Shaping a minibinder for an HK97 gp10 family phage protein

The target is an HK97 gp10 family phage protein from Negativicutes, or possibly one domain of it. Its site spans several helices, a short strand and neighbouring loops, and mixes nonpolar patches with charged side chains. The binder has 72 residues, forming two helices connected by loops and a short strand.

Target sequence: MGMHFGGFDAFDERLAKIEEQGARKMNQFVAQEAEVIRGKVQNNTPVRKVNGGRLKGGWKRSRAVQGKAVVYNNVEYAAHVEYGHRTRGGKGFVKGSKMLHRGMLQAEKTFRDDADTIIKAVLDE

Starting binder sequence: MSEEEKIESRLKRLRKRLERRVELEFNSDPPAGGEEAEEIEERRERKMEEFLELLEENLEELLEEVKKEKKK

In silico complex, binder last:
């Protein structure tokens, strides 16, 4: 990291650039992390004989806007697979797969390194 | 005001400007959202705070390098 001659002036210019570029870089970072989650969740999603992979193929990511992106699945039974549900007749319970929750935890393993990488890239520009 | 004071003031303002605008959200569209929604919100806030702390730490390191250079 190079702060050379004119140290305070150079640092102040870098702060101005961070203030200017920060929203864009944050959106880039958020999109990257959301895609990591989407991939992990997809990998964790069960394929049932009845549905032929419809649920697994249904994981999507929104654009990152204002520092926010959403990983979602509009397949109507996704929540039942994630959280679990009662069997027909109500006597038993089918345990949830928690594919989204597990995917989020798996993505957290690289979050800090990814954050450090983009922060250093912003500071070097 | 000294250059150091001006820069430190800008760092405080930068932190404040970013504090509530950087949100990470890693949600599905749950039907109820009740049982895990609170945990998910807490994780998002912790991750946002972690990111801001890392940025602040790196900026403070750079500022210390500038202060060290000036002492020479």
């Amino acid at each position: 990291m190079g702060m050379h001659f004119g140290g305070f002036d150079a640092f102040d210019e870098r702060l101005a650039k961070i203030e200017e570029q920060g929203a864009r870089k944050m959106n880039q970072f958020v999109a990257q992390e959301a895609e990591v989650i989407r991939g992990k969740v997809q990998n964790n999603t069960p394929v049932r004989k009845v549905n032929g992979g419809r649920l697994k193929g249904g994981w999507k990511r929104s654009r990152a806007v204002q520092g926010k992106a959403v990983v979602y699945n509009n397949v109507e039974y996704a929540a039942h697979v994630e959280y679990g549900h009662r069997t027909r007749g109500g006597k038993g319970f089918v345990k949830g797969s928690k594919m989204l929750h597990r995917g989020m935890l798996q993505a957290e393993k690289t979050f800090r390194d990814d954050a450090d990488t983009i922060i250093k890239a912003v500071l070097d520009e | 005001m000294s250059e150091e004071e001006k820069i430190e003031s800008r760092l405080k303002r930068l932190r404040k400007r970013l504090e509530r605008r950087v949100e990470l959200e890693f949600n599905s569209d749950p039907p109820a959202g009740g049982e895990e929604a609170e945990e998910i919100e807490e994780r998002r806030e912790r991750k946002m705070e972690e990111f801001l702390e890392l940025l602040e730490e790196n900026l403070e390191e750079l500022l210390e390098e500038v202060k060290k250079e000036k002492k020479k």

All structures and binding outcomes here are computed, not measured. Each trial makes replacements in the working design, the best binder so far, and is compared with it. Replacements always belong to the binder, and target residues are marked as such.

Trial 1. How does R10W+E50G compare with the starting design?

Prediction: It probably binds less well. In the first helix, R10 forms salt bridges with target D12 and E19 and lies against target L15. In the second, E50 pairs with target R112 and touches target F111. The variant cannot be placed reliably, so its contacts are unknown. Neither new residue can form a salt bridge, and glycine may also loosen the helix.

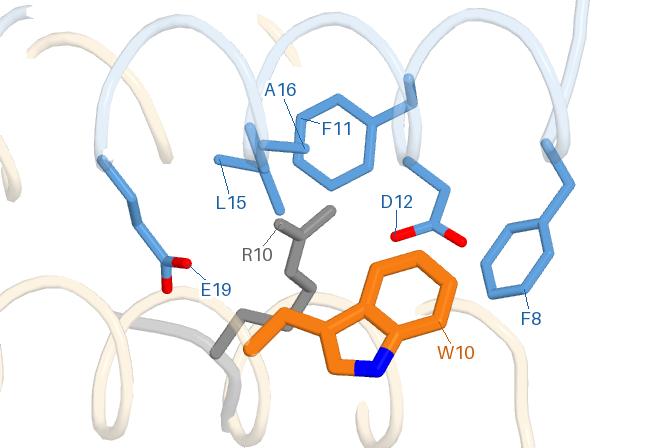
R10W near target D12, L15 and E19, with the old side chain gray, the new one orange and target residues blue. In every panel, a dashed line is a polar contact in that particular model; only those that persist from model to model count as bonds in the text.

Trial 2. Would the binder bind better or worse after E65K+E69I?

Prediction: Worse, apparently. Both glutamates sit late in the second helix, and neither holds a steady contact with the target. The variant has no dependable pose, and the old contacts do not explain the loss.

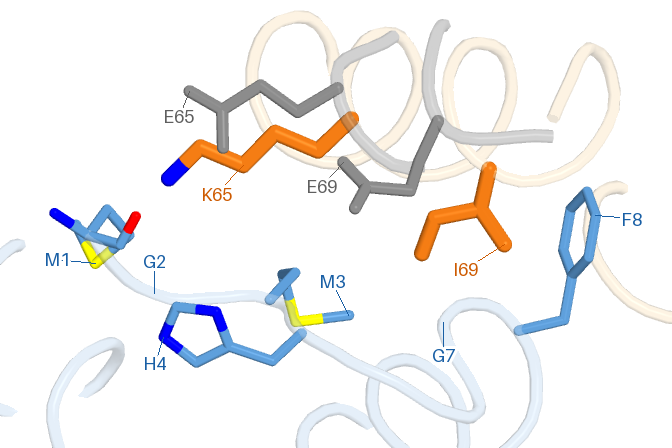
E65K+E69I laid onto the earlier design's pose, near target M3, H4, G7 and F8.

Trial 3. What is E36S+L59H likely to do to binding?

Prediction: Likely diminish it. Loop residue E36 rests against target Y83, while L59 in the second helix meets target L123. How the variant docks is uncertain. A polar histidine may be a poor partner for that leucine, though the serine could also contribute.

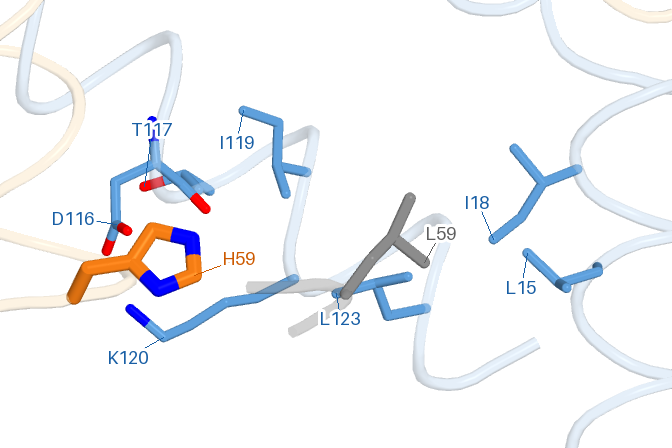
L59H laid onto the earlier design's pose, near target I119, K120 and L123.

Trial 4. How should F26Y+E65F rank against the working design?

Prediction: Below it. F26, just past the binder's strand, lies against target E33, A34 and I37, while E65 has no lasting partner. No trustworthy pose emerges. Tyrosine's hydroxyl may be hard to accommodate in this largely nonpolar spot, but its effect cannot be separated from that of E65F.

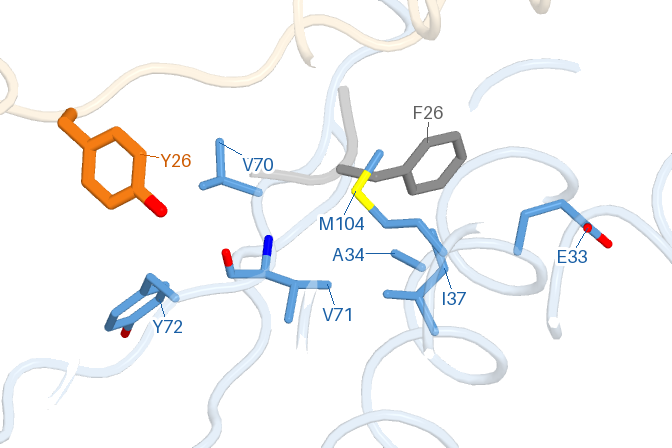
F26Y laid onto the earlier design's pose, near target E33, A34 and I37.

Trial 5. What binding outcome follows from E23N+S28L?

Prediction: Greatly improved binding. Strand residue E23 only grazes target G67 and K68, whereas N23 forms backbone hydrogen bonds with target G67 and A69 and lies against target K68. In the loop, S28 touches only target L100, while L28 also reaches target W59, E82 and Y83.

The pose shifts. Binder E25 adds a backbone bond to target A69, and binder R17 loses its salt bridge with target E19. Closer strand pairing and a better-filled pocket plausibly share the credit. Both replacements enter the working design.

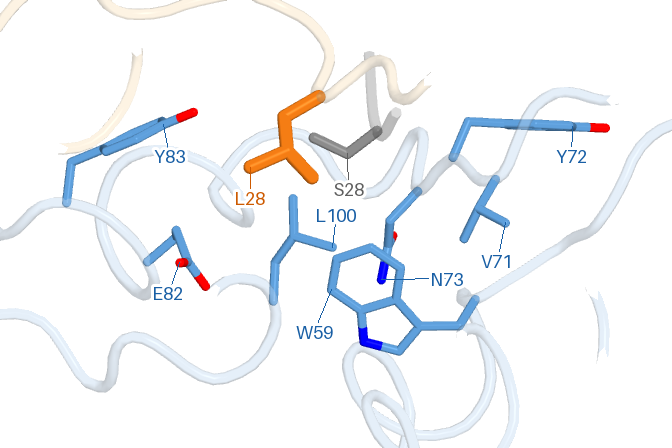
S28L among target W59, E82, Y83 and L100.

Trial 6. How does L59Q+E65R compare with the working design?

Prediction: It probably falls far short. L59 still meets target L123, and E65 now brushes target R14. The variant's placement is unreliable. Glutamine, like histidine earlier, puts a polar group where leucine meets leucine, and arginine may repel target R14. Either could matter.

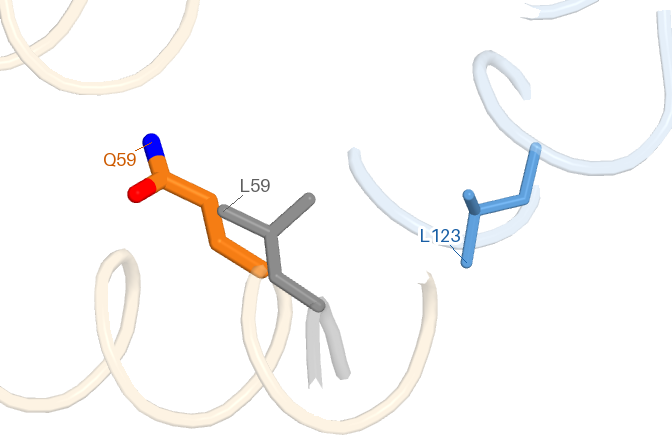
L59Q beside target L123.

Trial 7. Would binding be better or worse after R21Y+L28P?

Prediction: Much worse, apparently. R21, at the end of the first helix, lies against target A23 and M26, and L28 occupies the pocket of target W59, E82, Y83 and L100. The model settles on no convincing arrangement. Proline lacks leucine's reach and constrains the loop, which could explain the loss, although R21Y may contribute.

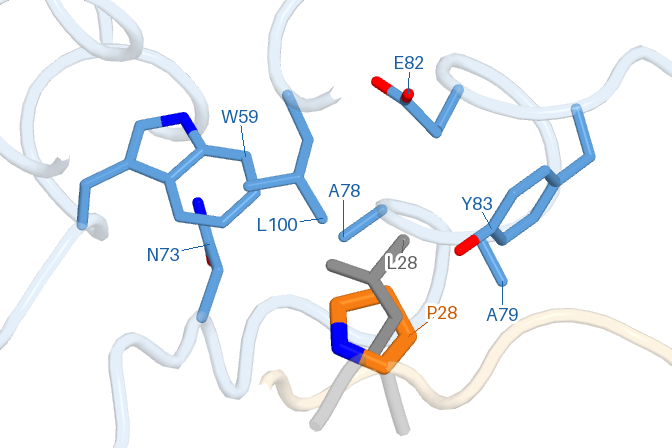
L28P near target W59, E82, Y83 and L100.

Trial 8. What is L55M+V66L likely to do to binding?

Prediction: Likely diminish it sharply. Along the second helix, L55 meets target I119 and V66 meets target F11. Both positions stay nonpolar, yet the variant cannot be docked with any certainty. Side-chain shape may matter here as well as oiliness.

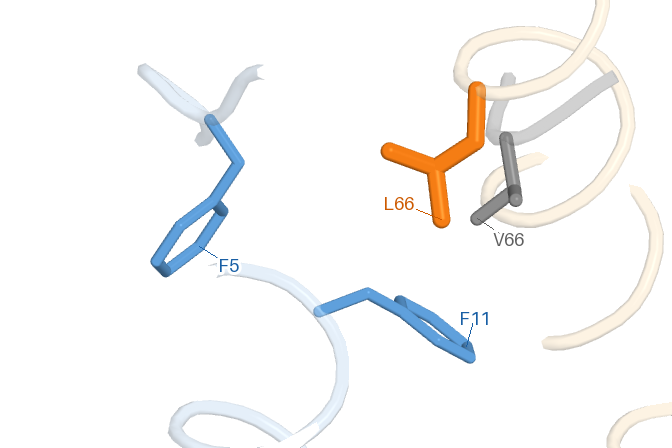
V66L laid onto the earlier design's pose, near target F5 and F11.

Trial 9. Where should E36T+R43I rank against the working design?

Prediction: Far above it. E36 touches target Y83, K98 and H101, but also sits against the like charge of target E82. T36 is neutral and only skims target Y83. In the second helix, R43 touches target L105 and pairs with target E108, while I43 gives up the salt bridge and covers target M104 and L105.

Elsewhere, the backbone of binder L28 gains a hydrogen bond to target Y83, and binder N27 loses one to target V71. Relief of repulsion and better nonpolar cover are both plausible causes. Both replacements are kept.

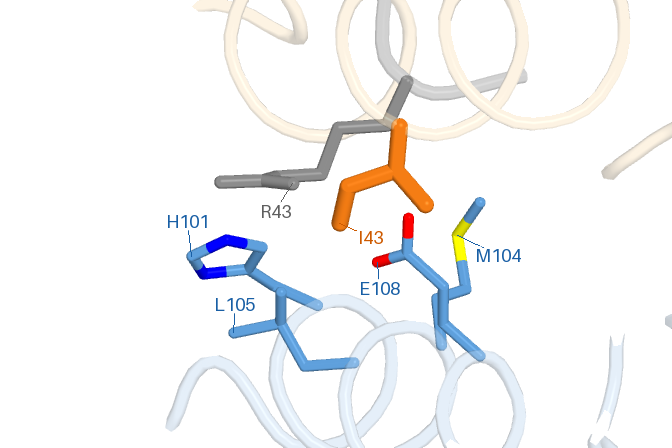
R43I beside target H101, M104, L105 and E108.

Trial 10. What binding outcome follows from F51L+V66L?

Prediction: Severely impaired binding. F51, in the middle of the second helix, spans target M26, F29, F111, A115 and I119. L51 reaches only target I119. L66 touches target F11 as valine does, but binder L11 loses that partner. Leucine seems too small for the broad patch under position 51, although V66L has now appeared in two large predicted losses and may share the blame.

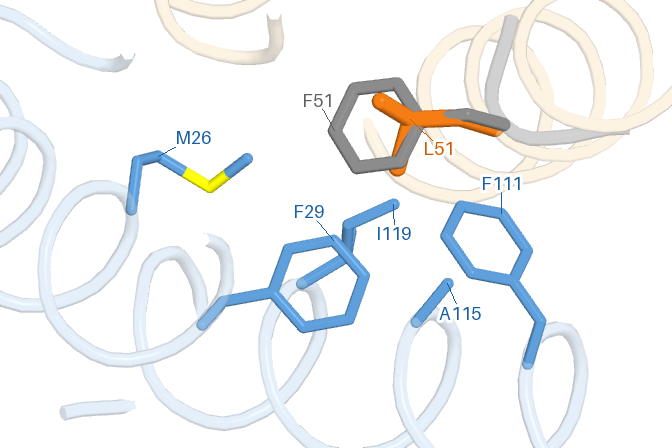
F51L amid target M26, F29, F111, A115 and I119.

Trial 11. How does E35G+E39V compare with the working design?

Prediction: It probably does far worse. Loop residue E35 makes a backbone hydrogen bond with target Y83 and lies against target Y83 and F93, whereas G35 holds no steady contact. In the second helix, V39 keeps the contact of E39 with target H101 but lacks its salt bridge to target K98. Binder L28 and P30 also lose interactions with target Y83, suggesting a loosened loop.

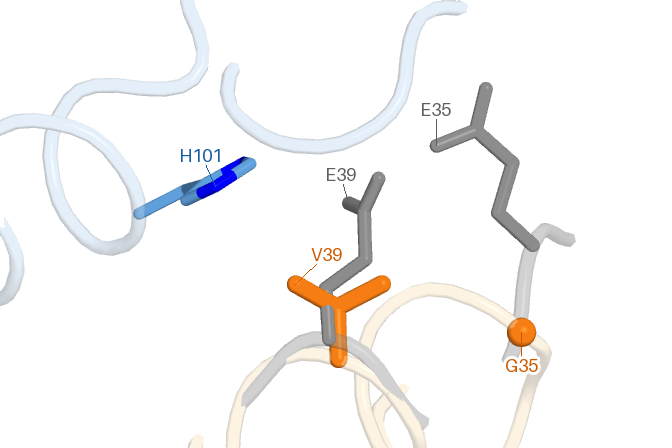
E35G+E39V near target H101, with the old binder laid onto the new pose.

Trial 12. Would binding be better or worse after A37T+E53K?

Prediction: Worse, it seems. At loop position 37, alanine and threonine both touch target Y83. In the second helix, E53 makes only glancing contact with target R112, and K53 brings a like charge close to it. That repulsion may hurt, as may the loss of the L28 hydrogen bond and P30 contact with target Y83.

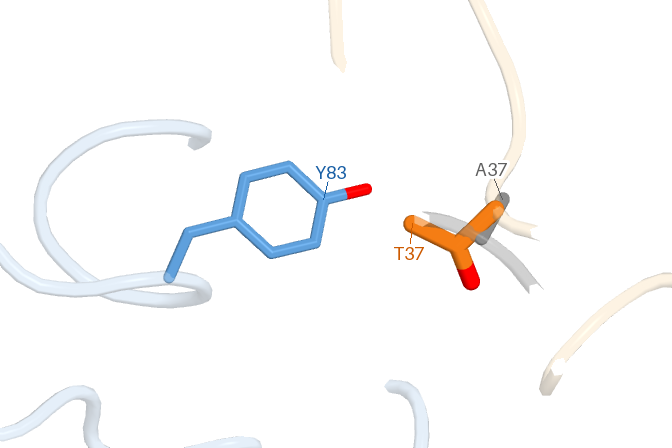
A37T beside target Y83.

Trial 13. What is L28F+E50K likely to do to binding?

Prediction: Likely weaken it greatly. F28 keeps target A78, A79 and L100 and gains target W59, but loses leucine's contacts with target E82 and Y83, including the hydrogen bond. Binder E35 also comes away from target Y83. K50 turns a repulsion with target E108 into a salt bridge, which looks favorable, so the bulky ring disturbing the loop is the likelier cause, though it is not tested alone.

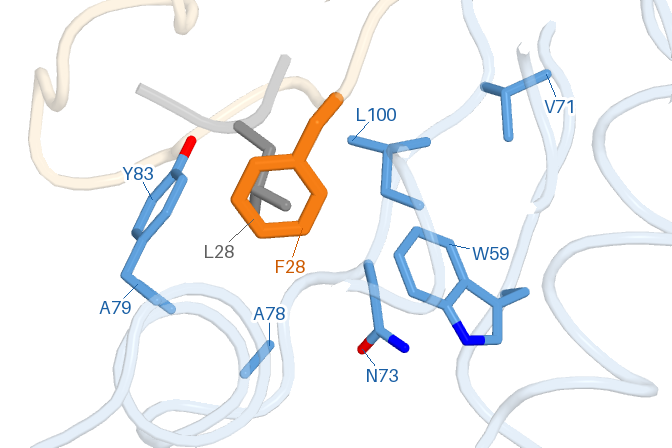
L28F among target W59, A78, A79, Y83 and L100.

Trial 14. How should D29G+K47F rank against the working design?

Prediction: About level with it. Loop residue D29 scarcely reaches target A79 and Y83, while G29 makes a backbone hydrogen bond with target N73. In the second helix, K47 lies against target E108 and F111, and F47 adds target I37 and M104. However, binder L28 and P30 lose interactions with target Y83, so gains and losses may cancel. Neither replacement is kept.

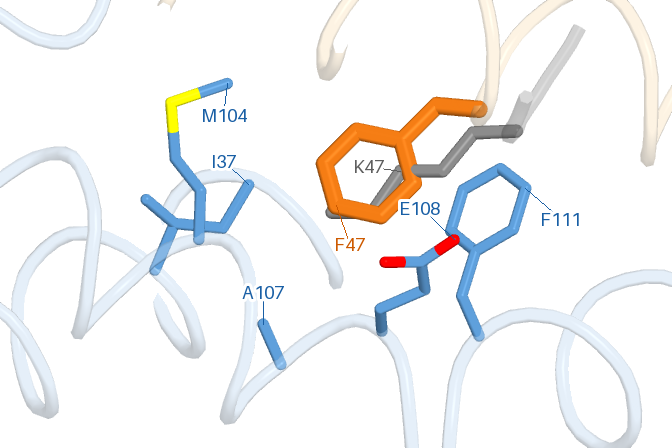
K47F near target I37, M104, E108 and F111.

Trial 15. What binding outcome follows from K47L+L63F?

Prediction: Improved binding. L47 touches the same target residues as lysine, E108 and F111. Further along the helix, neither L63 nor F63 has a steady target contact. Binder R46 gains a contact with target E108, and binder F51 loses one with target A115. An uncharged leucine may suit the ring of target F111 better, but the contacts say little, and F63 could act indirectly. Both replacements are carried forward.

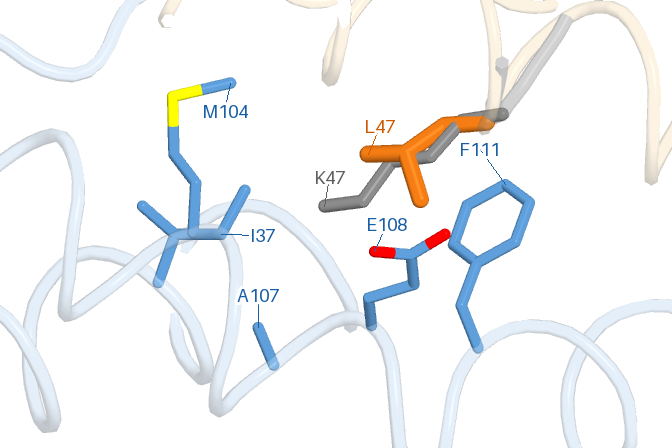
K47L near target M104, E108 and F111.

Trial 16. How does I7V+R21F compare with the working design?

Prediction: It probably underperforms. In the first helix, the smaller V7 touches target F8 and F11, just as I7 does. R21 meets target M26, and F21 extends to target A23, Q66 and G67 as well. Meanwhile, binder L28 loses target L100. That loss or thinner cover at position 7 may outweigh the added contacts, but the cause is unclear.

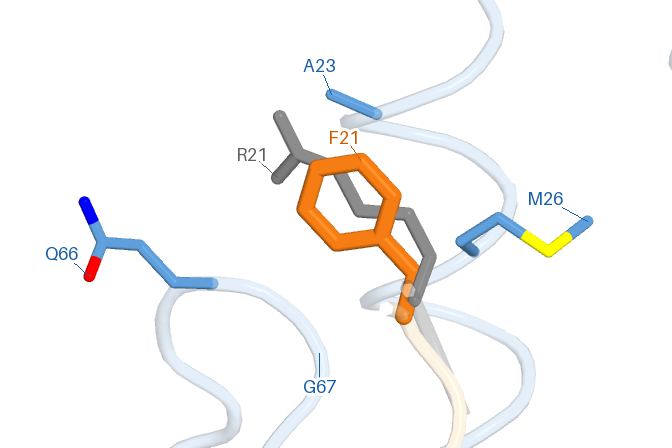
R21F near target A23, M26, Q66 and G67.

Trial 17. Would binding be better or worse after R20S+E39N?

Prediction: Neither, it should be similar. At position 20 in the first helix, both arginine and serine merely graze target Q66. N39 keeps the contact with target H101 and gives up the salt bridge to target K98, which binder E35 takes over. This backup, missing in trial 11, may explain why E39 is dispensable here. The working design stays as it is.

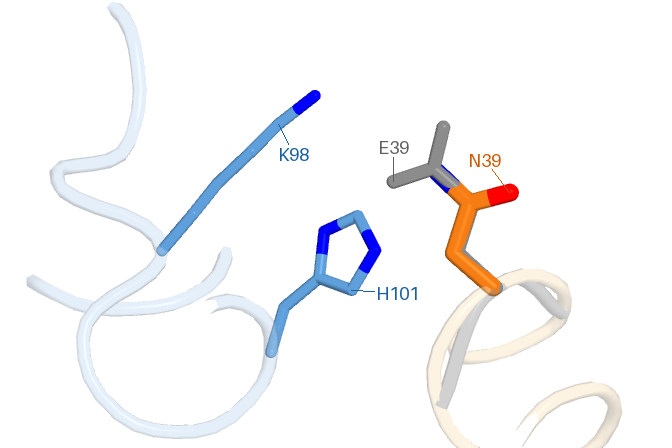
E39N near target K98 and H101.

The best design overall comes from trial 15. It carries E23N+S28L+E36T+R43I+K47L+L63F, has a confidently modelled interface and is predicted to bind far better than the start.

Final binder sequence: MSEEEKIESRLKRLRKRLERRVNLEFNLDPPAGGETAEEIEEIRERLMEEFLELLEENLEELFEEVKKEKKK

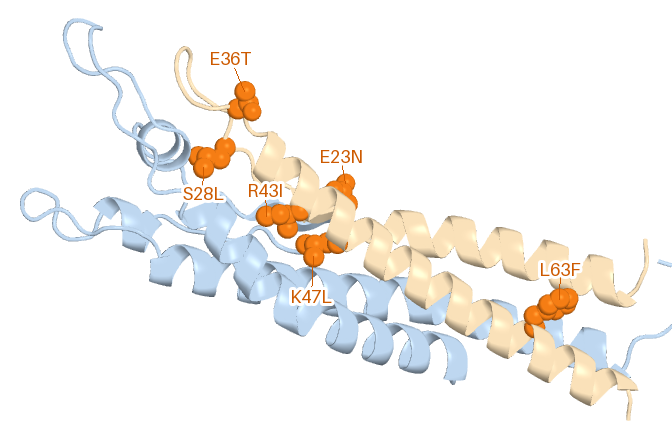
The whole final complex, with the target pale blue, the binder pale orange and side chains that differ from the start as orange spheres.

What does this target want from a binder? Since replacements come in pairs, each preference is an inference. The predictions favor a binder strand, with N23 and E25, that pairs backbone to backbone with target G67, A69 and V71. They favor a loop wrapped around target Y83, with leucine at 28, E35 retained and a small neutral residue at 36, near target E82.

Nonpolar side chains carry much of the remaining modelled interface: F26 against target I37, I43 over target M104 and L105, L47 against target F111, and a large aromatic at 51 across target M26, F29, F111 and I119. Binder I7, L55, L59 and V66 are best left as they are, as is R10, which pairs with target D12.

The predictions argue against proline or phenylalanine at 28, glycine at 35, a smaller residue at 51, polar residues at 59 and positive charge next to target R112. They also show that an added salt bridge or a wider reach is no guarantee of stronger predicted binding, especially when the loop loses its hold on target Y83.